We start with an 88-residue minibinder that lays two helices against its target, an ACT domain-containing protein from Eubacteriales.

The target sequence is: MKGILTVVGRDEIGIIAGISNALSKLNINILDVNQTIMNSHFTMFMVVDLVRSDFSFDEIKNELTNLGKKMNLDIKIQREEIFESMHNI

The starting binder is: SMFEGMTEAEVVRALLEMYRNTRRNVRRQIRETEALIAELEAKDDGGDEKIRNQLNFLRLLKRQTKRHLVEVKVMVAILEAELAAVES

Structure prediction before any mutation:
């Protein structure tokens, strides 16, 4: 099962370490990443693979929401199934 | 419009400041990502899949962020030349 993971917020020291650690703890594999930084803000999009995670999708979503609260980031994850029609375009 | 009351030089100078700040922040993030990679490489003795997955993420991010830096550098150079032309 693949997903789209988005992170939006202010660029601060330690954000990359925090994101990296959380992905590792949840056993989320990153297939692709694209980040844009402008001034002090950033947006990060990741294509992720959830197949090796021991957590349910709802558990992953909750943990990422909690991480976002701790780091003052807007973190969202969506299943790839939502984008199946976009895949054939 | 939002540009009323601003000279061409003032607009270029504001944009240049924004892109110079962006360049500084992108460079800092690259250095932080490189430091994390080096730390994980020192720990990686070949048996930890989580370390390898972290390294894969950080290496993809570093490559993409370096491309972003190239684009920002080009914008700074363009704006510097434009500012010199309008202020001469």
């Amino acid at each position: 099962m693949k997903g789209i993971l988005t992170v939006v917020g202010r660029d601060e020291i330690g954000i990359i370490a925090g994101i990296s650690n959380a992905l590792s703890k949840l056993n989320i594999n990153i297939l692709d990443v694209n980040q844009t930084i402008m001034n002090s803000h950033f947006t990060m999009f990741m294509v992720v693979d959830l197949v090796r995670s021991d957590f349910s999708f709802d558990e992953i979503k909750n943990e990422l929401t909690n991480l976002g609260k701790k780091m003052n980031l807007d973190i969202k994850i969506q299943r790839e199934e939502i984008f199946e029609s976009m895949h054939n375009i | 419009s939002m540009f009323e009351g601003m000279t061409e030089a003032e607009v270029v100078r504001a944009l240049l400041e924004m892109y110079r700040n962006t360049r500084r922040n992108v460079r800092r993030q690259i250095r932080e990502t490189e430091a994390l990679i080096a730390e994980l490489e020192a720990k990686d003795d070949g048996g930890d899949e989580k370390i390898r997955n972290q390294l894969n993420f950080l290496r993809l991010l570093k490559r993409q962020t370096k491309r972003h830096l190239v684009e920002v550098k080009v914008m700074v150079a363009i704006l510097e030349a434009e500012l010199a032309a309008v202020e001469s």

The binder's first helix runs past target Met38, Asn39 and Ile37 toward Asp11 and Ile16. The second follows the target strand that carries Gln35, and sets binder Phe57 against Ile19, Ile30, Met44 and Met46. Nothing here is measured: every structure and binding effect is a computational prediction. Edits are always to the binder, and each design is built on the running best and compared with it.

A first pass pairs Asn53Asp with Phe57Leu, and predicted binding falls sharply. Asn53 only brushed target Asn29, whereas Phe57 covered a broad hydrophobic patch. Leucine is smaller and may leave that patch underfilled, but the new complex cannot be placed reliably, and the added charge could also matter.

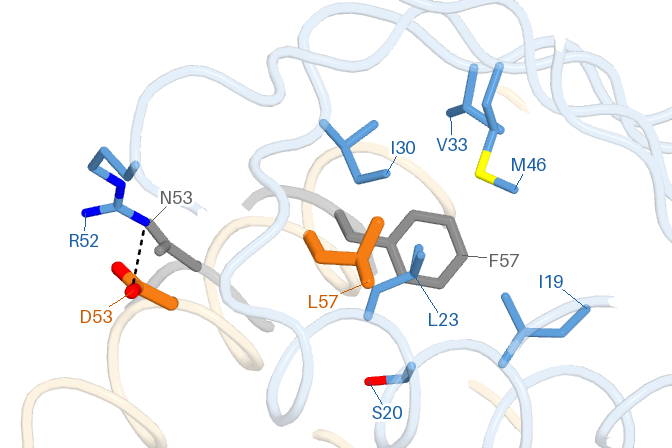
Phe57Leu and Asn53Asp near target Ile19, Ile30, Met46 and Arg52, with old side chains in gray, new ones in orange and target residues in blue. The close-ups each come from a single predicted structure, whose polar contacts are dashed; the description keeps to bonds found in a majority of the models.

After Met18Gln, predicted binding is reduced. The methionine lay against target Met38 and Asn39, while the glutamine only grazes Asn39. A polar amide is probably a poorer partner for the greasy side chain of Met38.

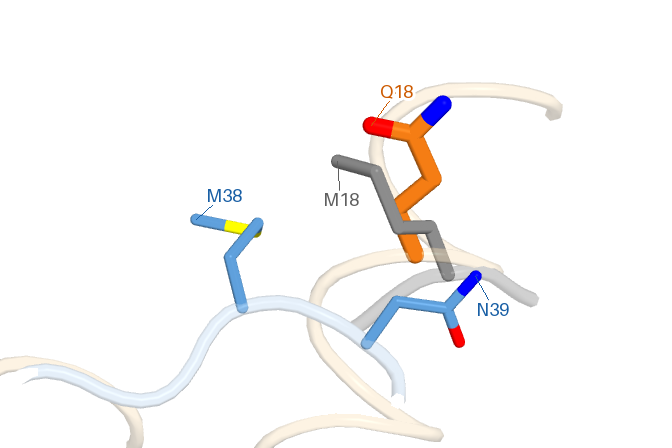
Met18Gln beside target Met38 and Asn39.

Next we evaluate Thr22Ser, Val26Ile and Lys50Arg, which together help predicted binding. Ser22 keeps threonine's hydrogen bond to the backbone of target Asn39 and packs against Met38 instead of Ile37. Binder Ile26, a carbon larger than valine, stays on Ile37, and Arg50 hardly reaches the target. We cannot divide the credit, and all three enter the running best.

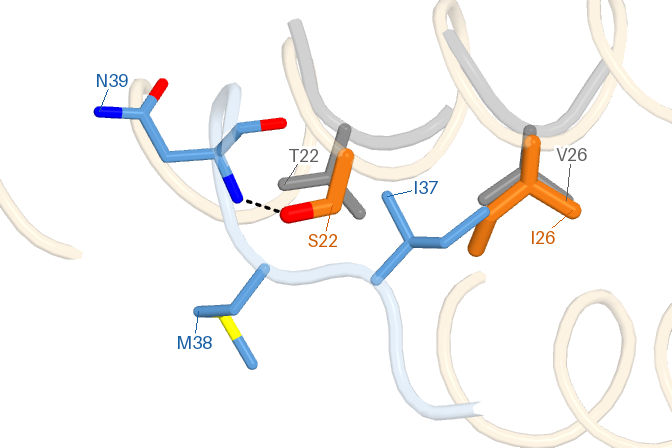
Thr22Ser and Val26Ile with target Ile37, Met38 and Asn39.

Here Asn25Glu, Gln29Leu and Arg50His lower predicted binding. Glu25 exchanges a hydrogen bond to the target's Asn39 backbone for bonds to Ser40, but brings its negative charge close to Asp11. Leu29 still packs, yet cannot make glutamine's hydrogen bonds to target Asp11 and Gln35. Either could be costly, while His50 remains at the fringe.

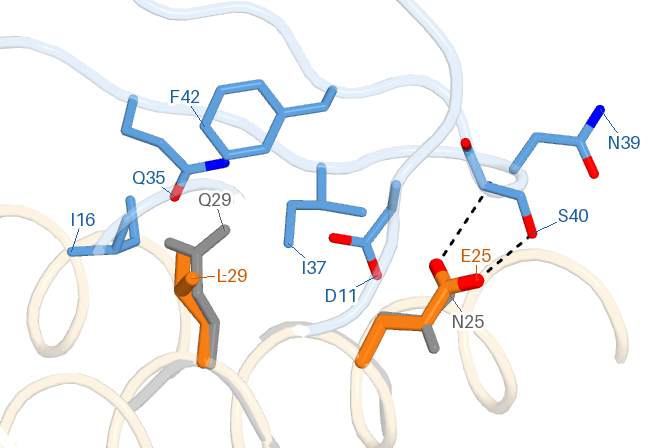
Gln29Leu and Asn25Glu among target Asp11, Gln35, Asn39 and Ser40.

On the second helix, Gln64Tyr with His68Ser is predicted to hurt binding. Tyr64 finds target Asp32 and Val33 but gives up the hydrogen bond to the Gln35 backbone. His68 packed on target Thr36 and Ile37 and bonded to the Ile37 backbone, whereas the short serine holds nothing steadily. The helix seems to lose its grip along this strand.

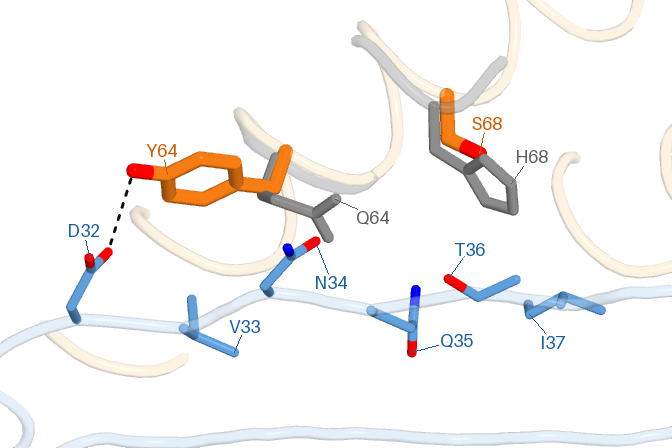
Gln64Tyr and His68Ser along the target strand from Asp32 to Ile37.

With Asn25Asp and Gln29Arg, predicted binding is about unchanged. Arg29 forms a salt bridge with target Asp11 and keeps the hydrogen bond to Gln35. But Asp25 makes only glancing contact, and binder positions 21, 22 and 25 all lose their bonds to target Asn39. Gain and loss may cancel, and the running best stands.

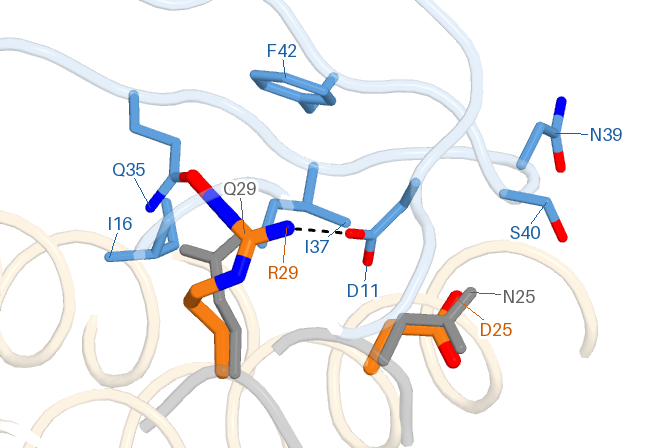
Gln29Arg and Asn25Asp near target Asp11, Gln35 and Asn39.

Now we evaluate Gln29Ile and Arg50Leu, which hurt predicted binding. Ile29 stays against target Ile16 and Ile37 but, like leucine before it, has no way to hydrogen-bond to Asp11 or Gln35. Leu50 picks up packing on target Asn27. A purely aliphatic residue at 29 may leave its polar neighbours unsatisfied, though neither attempt tests that alone.

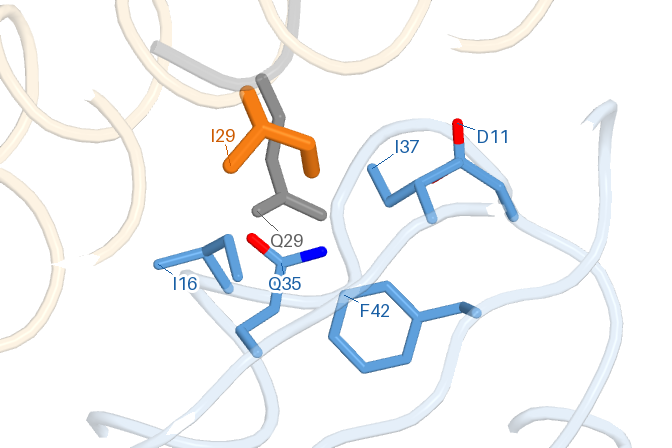
Gln29Ile with target Asp11, Ile16, Gln35 and Ile37.

Here Met18Tyr and Ile26Leu lower predicted binding greatly. In the running best, Met18 just touches target Asn39 and Ile26 rests on Ile37. The ring adds bulk and leucine moves the branch point of the side chain, but with no trustworthy model of this complex, contacts cannot tell us which matters.

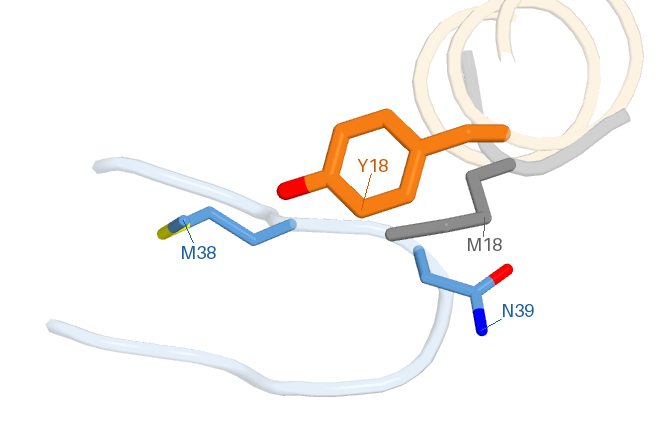
Met18Tyr next to target Met38 and Asn39.

Leu36Tyr with Arg50Tyr appears to hurt binding in the prediction. Leu36 packed on target Ile16 and Ala17, and tyrosine keeps only Ala17. Tyr50 settles against target Ser24, but binder Gln54 loses its hydrogen bond to Ser20. The rigid ring at 36 may fit this small hydrophobic spot less well than leucine.

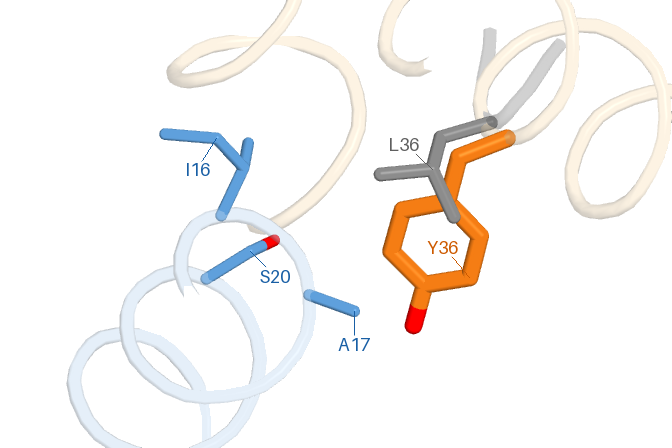
Leu36Tyr by target Ile16, Ala17 and Ser20.

After Ser22Tyr, Ile26Leu and Arg50Thr, predicted binding is much reduced. Again there is no dependable arrangement to inspect. Ser22 sat close to the target's Asn39 backbone, where a tyrosine might not fit. However, Ile26Leu has now appeared in two steep drops, so we cannot single out the ring.

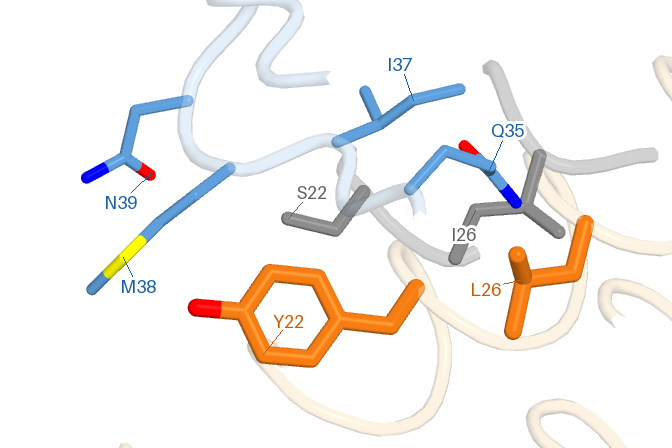
Ser22Tyr and Ile26Leu with target Gln35, Ile37, Met38 and Asn39.

We then evaluate Gln29Trp and His68Glu, which help predicted binding. Tryptophan keeps the hydrogen bond to target Asp11 and the packing on Ile16 and Ile37, and also reaches Phe42 and Met44. Its indole offers both a donor and a broad nonpolar face, a combination leucine and isoleucine lack. Glu68 retains histidine's contacts and bonds to target Gln35, which position 29 has released. Both edits join the running best, and either may contribute.

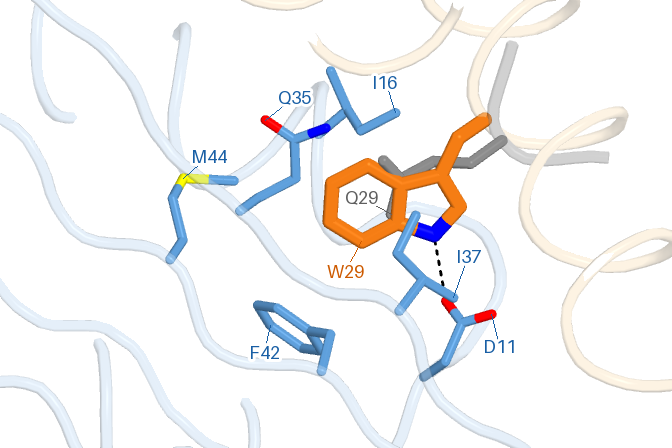
Gln29Trp among target Asp11, Ile16, Ile37, Phe42 and Met44.

Here Ser22Asn, on its own, lowers predicted binding sharply. Asparagine keeps the bond to the target's Asn39 backbone and even packs on Met38. Elsewhere, though, binder Tyr19 leaves Met38, and Arg50 loses its bonds to the backbone of target Ser24 and Lys25. The local contacts do not explain so large a drop; perhaps a residue longer than serine or threonine shifts the whole binder.

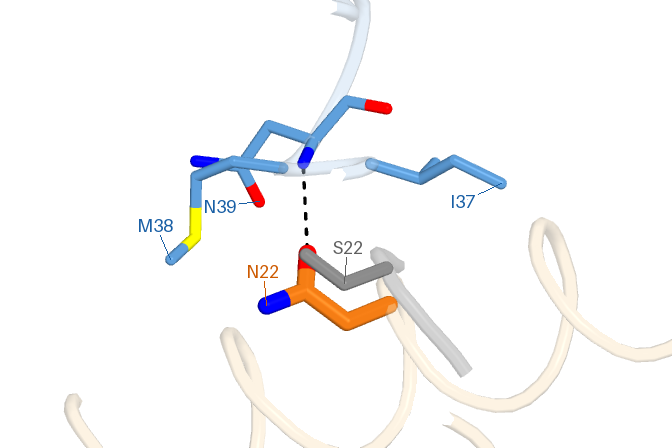
Ser22Asn beside target Ile37, Met38 and Asn39.

Asn21Ser with Glu68Met is predicted to hurt binding badly. Ser21 keeps the same contacts with target Asn39. Met68 still packs along the strand, but the hydrogen bonds to target Gln35 and the Ile37 backbone are gone. That makes position 68 the likelier cause, and suggests packing alone is not enough there.

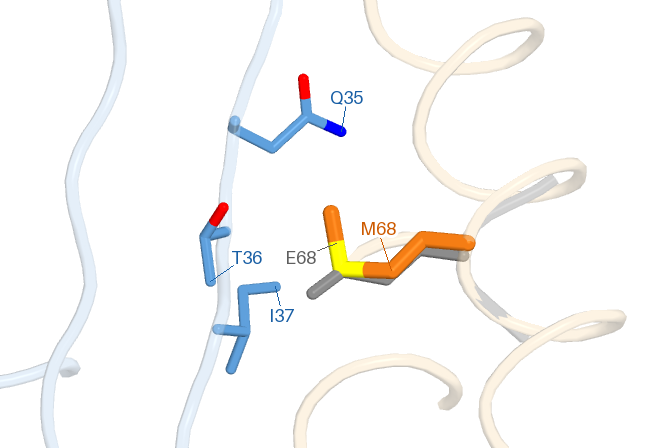
Glu68Met against target Gln35, Thr36 and Ile37.

After Gln64Ser and Thr65Leu, predicted binding is improved. Ser64 preserves glutamine's hydrogen bonds with target Val33 and Gln35 and adds another to Gln35. Leu65 trades threonine's bond to Gln35 for packing against it, so the serine may be taking over the polar role. Farther off, binder Met18 regains target Met38 and Trp29 reaches Ile15. The pair goes into the running best.

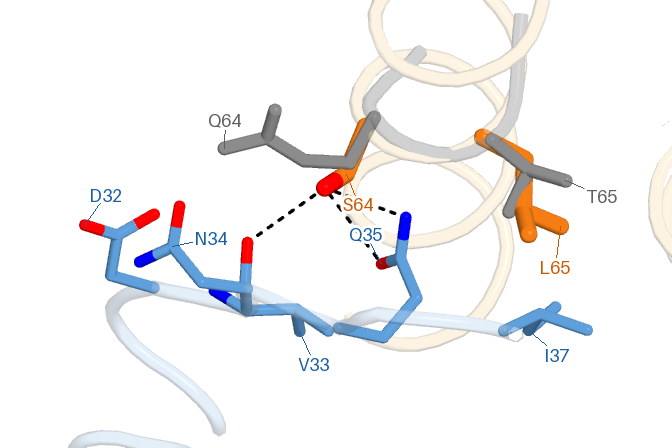
Gln64Ser and Thr65Leu near target Val33, Asn34 and Gln35.

Next we evaluate Asn25Ile, which helps predicted binding. The hydrogen bond to the target's Asn39 backbone disappears, and isoleucine packs on Asp11 and Ile37 instead, while binder Arg28 returns to target Ile13. Uncharged packing seems worth more here than that bond, and it avoids setting an acid near Asp11, as the earlier glutamate and aspartate did. This becomes the running best.

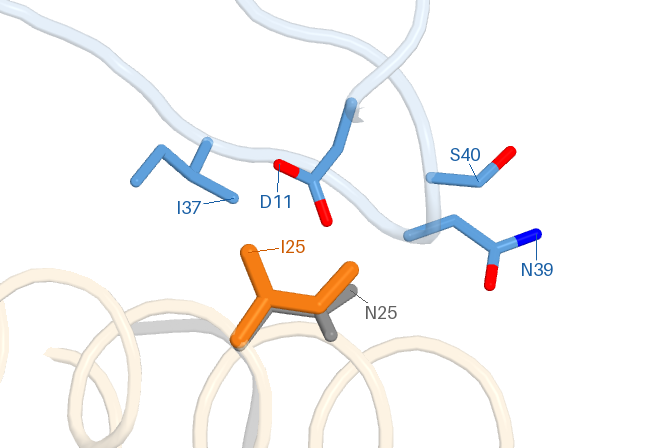
Asn25Ile with target Asp11, Ile37, Asn39 and Ser40.

Here Glu68Arg lowers predicted binding. Glutamate bonded to target Gln35 and the Ile37 backbone, but arginine only skims Gln35 and Thr36. Histidine and glutamate can both accept a hydrogen bond, which may be what this site needs. Arginine is a donor, serine is probably too short, and methionine accepts poorly.

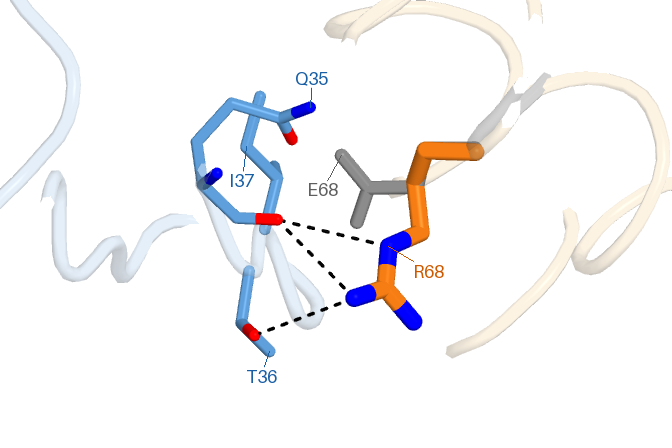
Glu68Arg beside target Gln35, Thr36 and Ile37.

The best design overall therefore carries Thr22Ser, Asn25Ile, Val26Ile, Gln29Trp, Lys50Arg, Gln64Ser, Thr65Leu and His68Glu. It is predicted to bind far better than the start, with a confidently modelled interface.

Its sequence is: SMFEGMTEAEVVRALLEMYRNSRRIIRRWIRETEALIAELEAKDDGGDERIRNQLNFLRLLKRSLKRELVEVKVMVAILEAELAAVES

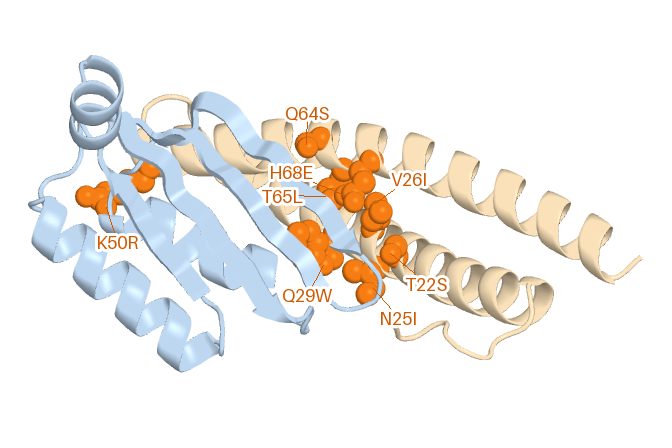
The whole final complex, with the target in pale blue, the binder in pale orange and side chains that differ from the start as orange spheres.

So what does this target want? On the binder's first helix, the predictions favor hydrophobic cover around target Ile37 and Ile16, supplied by Ile25, Ile26 and Leu36. At 29 they favor a large residue that also donates a hydrogen bond, with tryptophan joining target Asp11 to the patch at Phe42 and Met44, next to the salt bridge from binder Arg28 to Asp11. By the target's Met38 and Asn39 loop, they favor methionine over glutamine at 18 and a small hydroxyl residue at 22.

On the second helix, the favored design keeps aromatic Phe57, flanked by Leu60 and Leu61, on the hydrophobic surface around target Ile30 and Val33. Along the strand it uses a small polar Ser64, a packing Leu65 and a hydrogen-bond acceptor at 68 to engage target Gln35 and the Ile37 backbone.

The predictions disfavor asparagine at 22, glutamine at 18 and arginine at 68, each tested alone. From combined edits, and so less certainly, they also warn against leucine at 26 or 57, purely aliphatic residues at 29, glutamate at 25, serine or methionine at 68, and tyrosine at 18, 22, 36 or 64.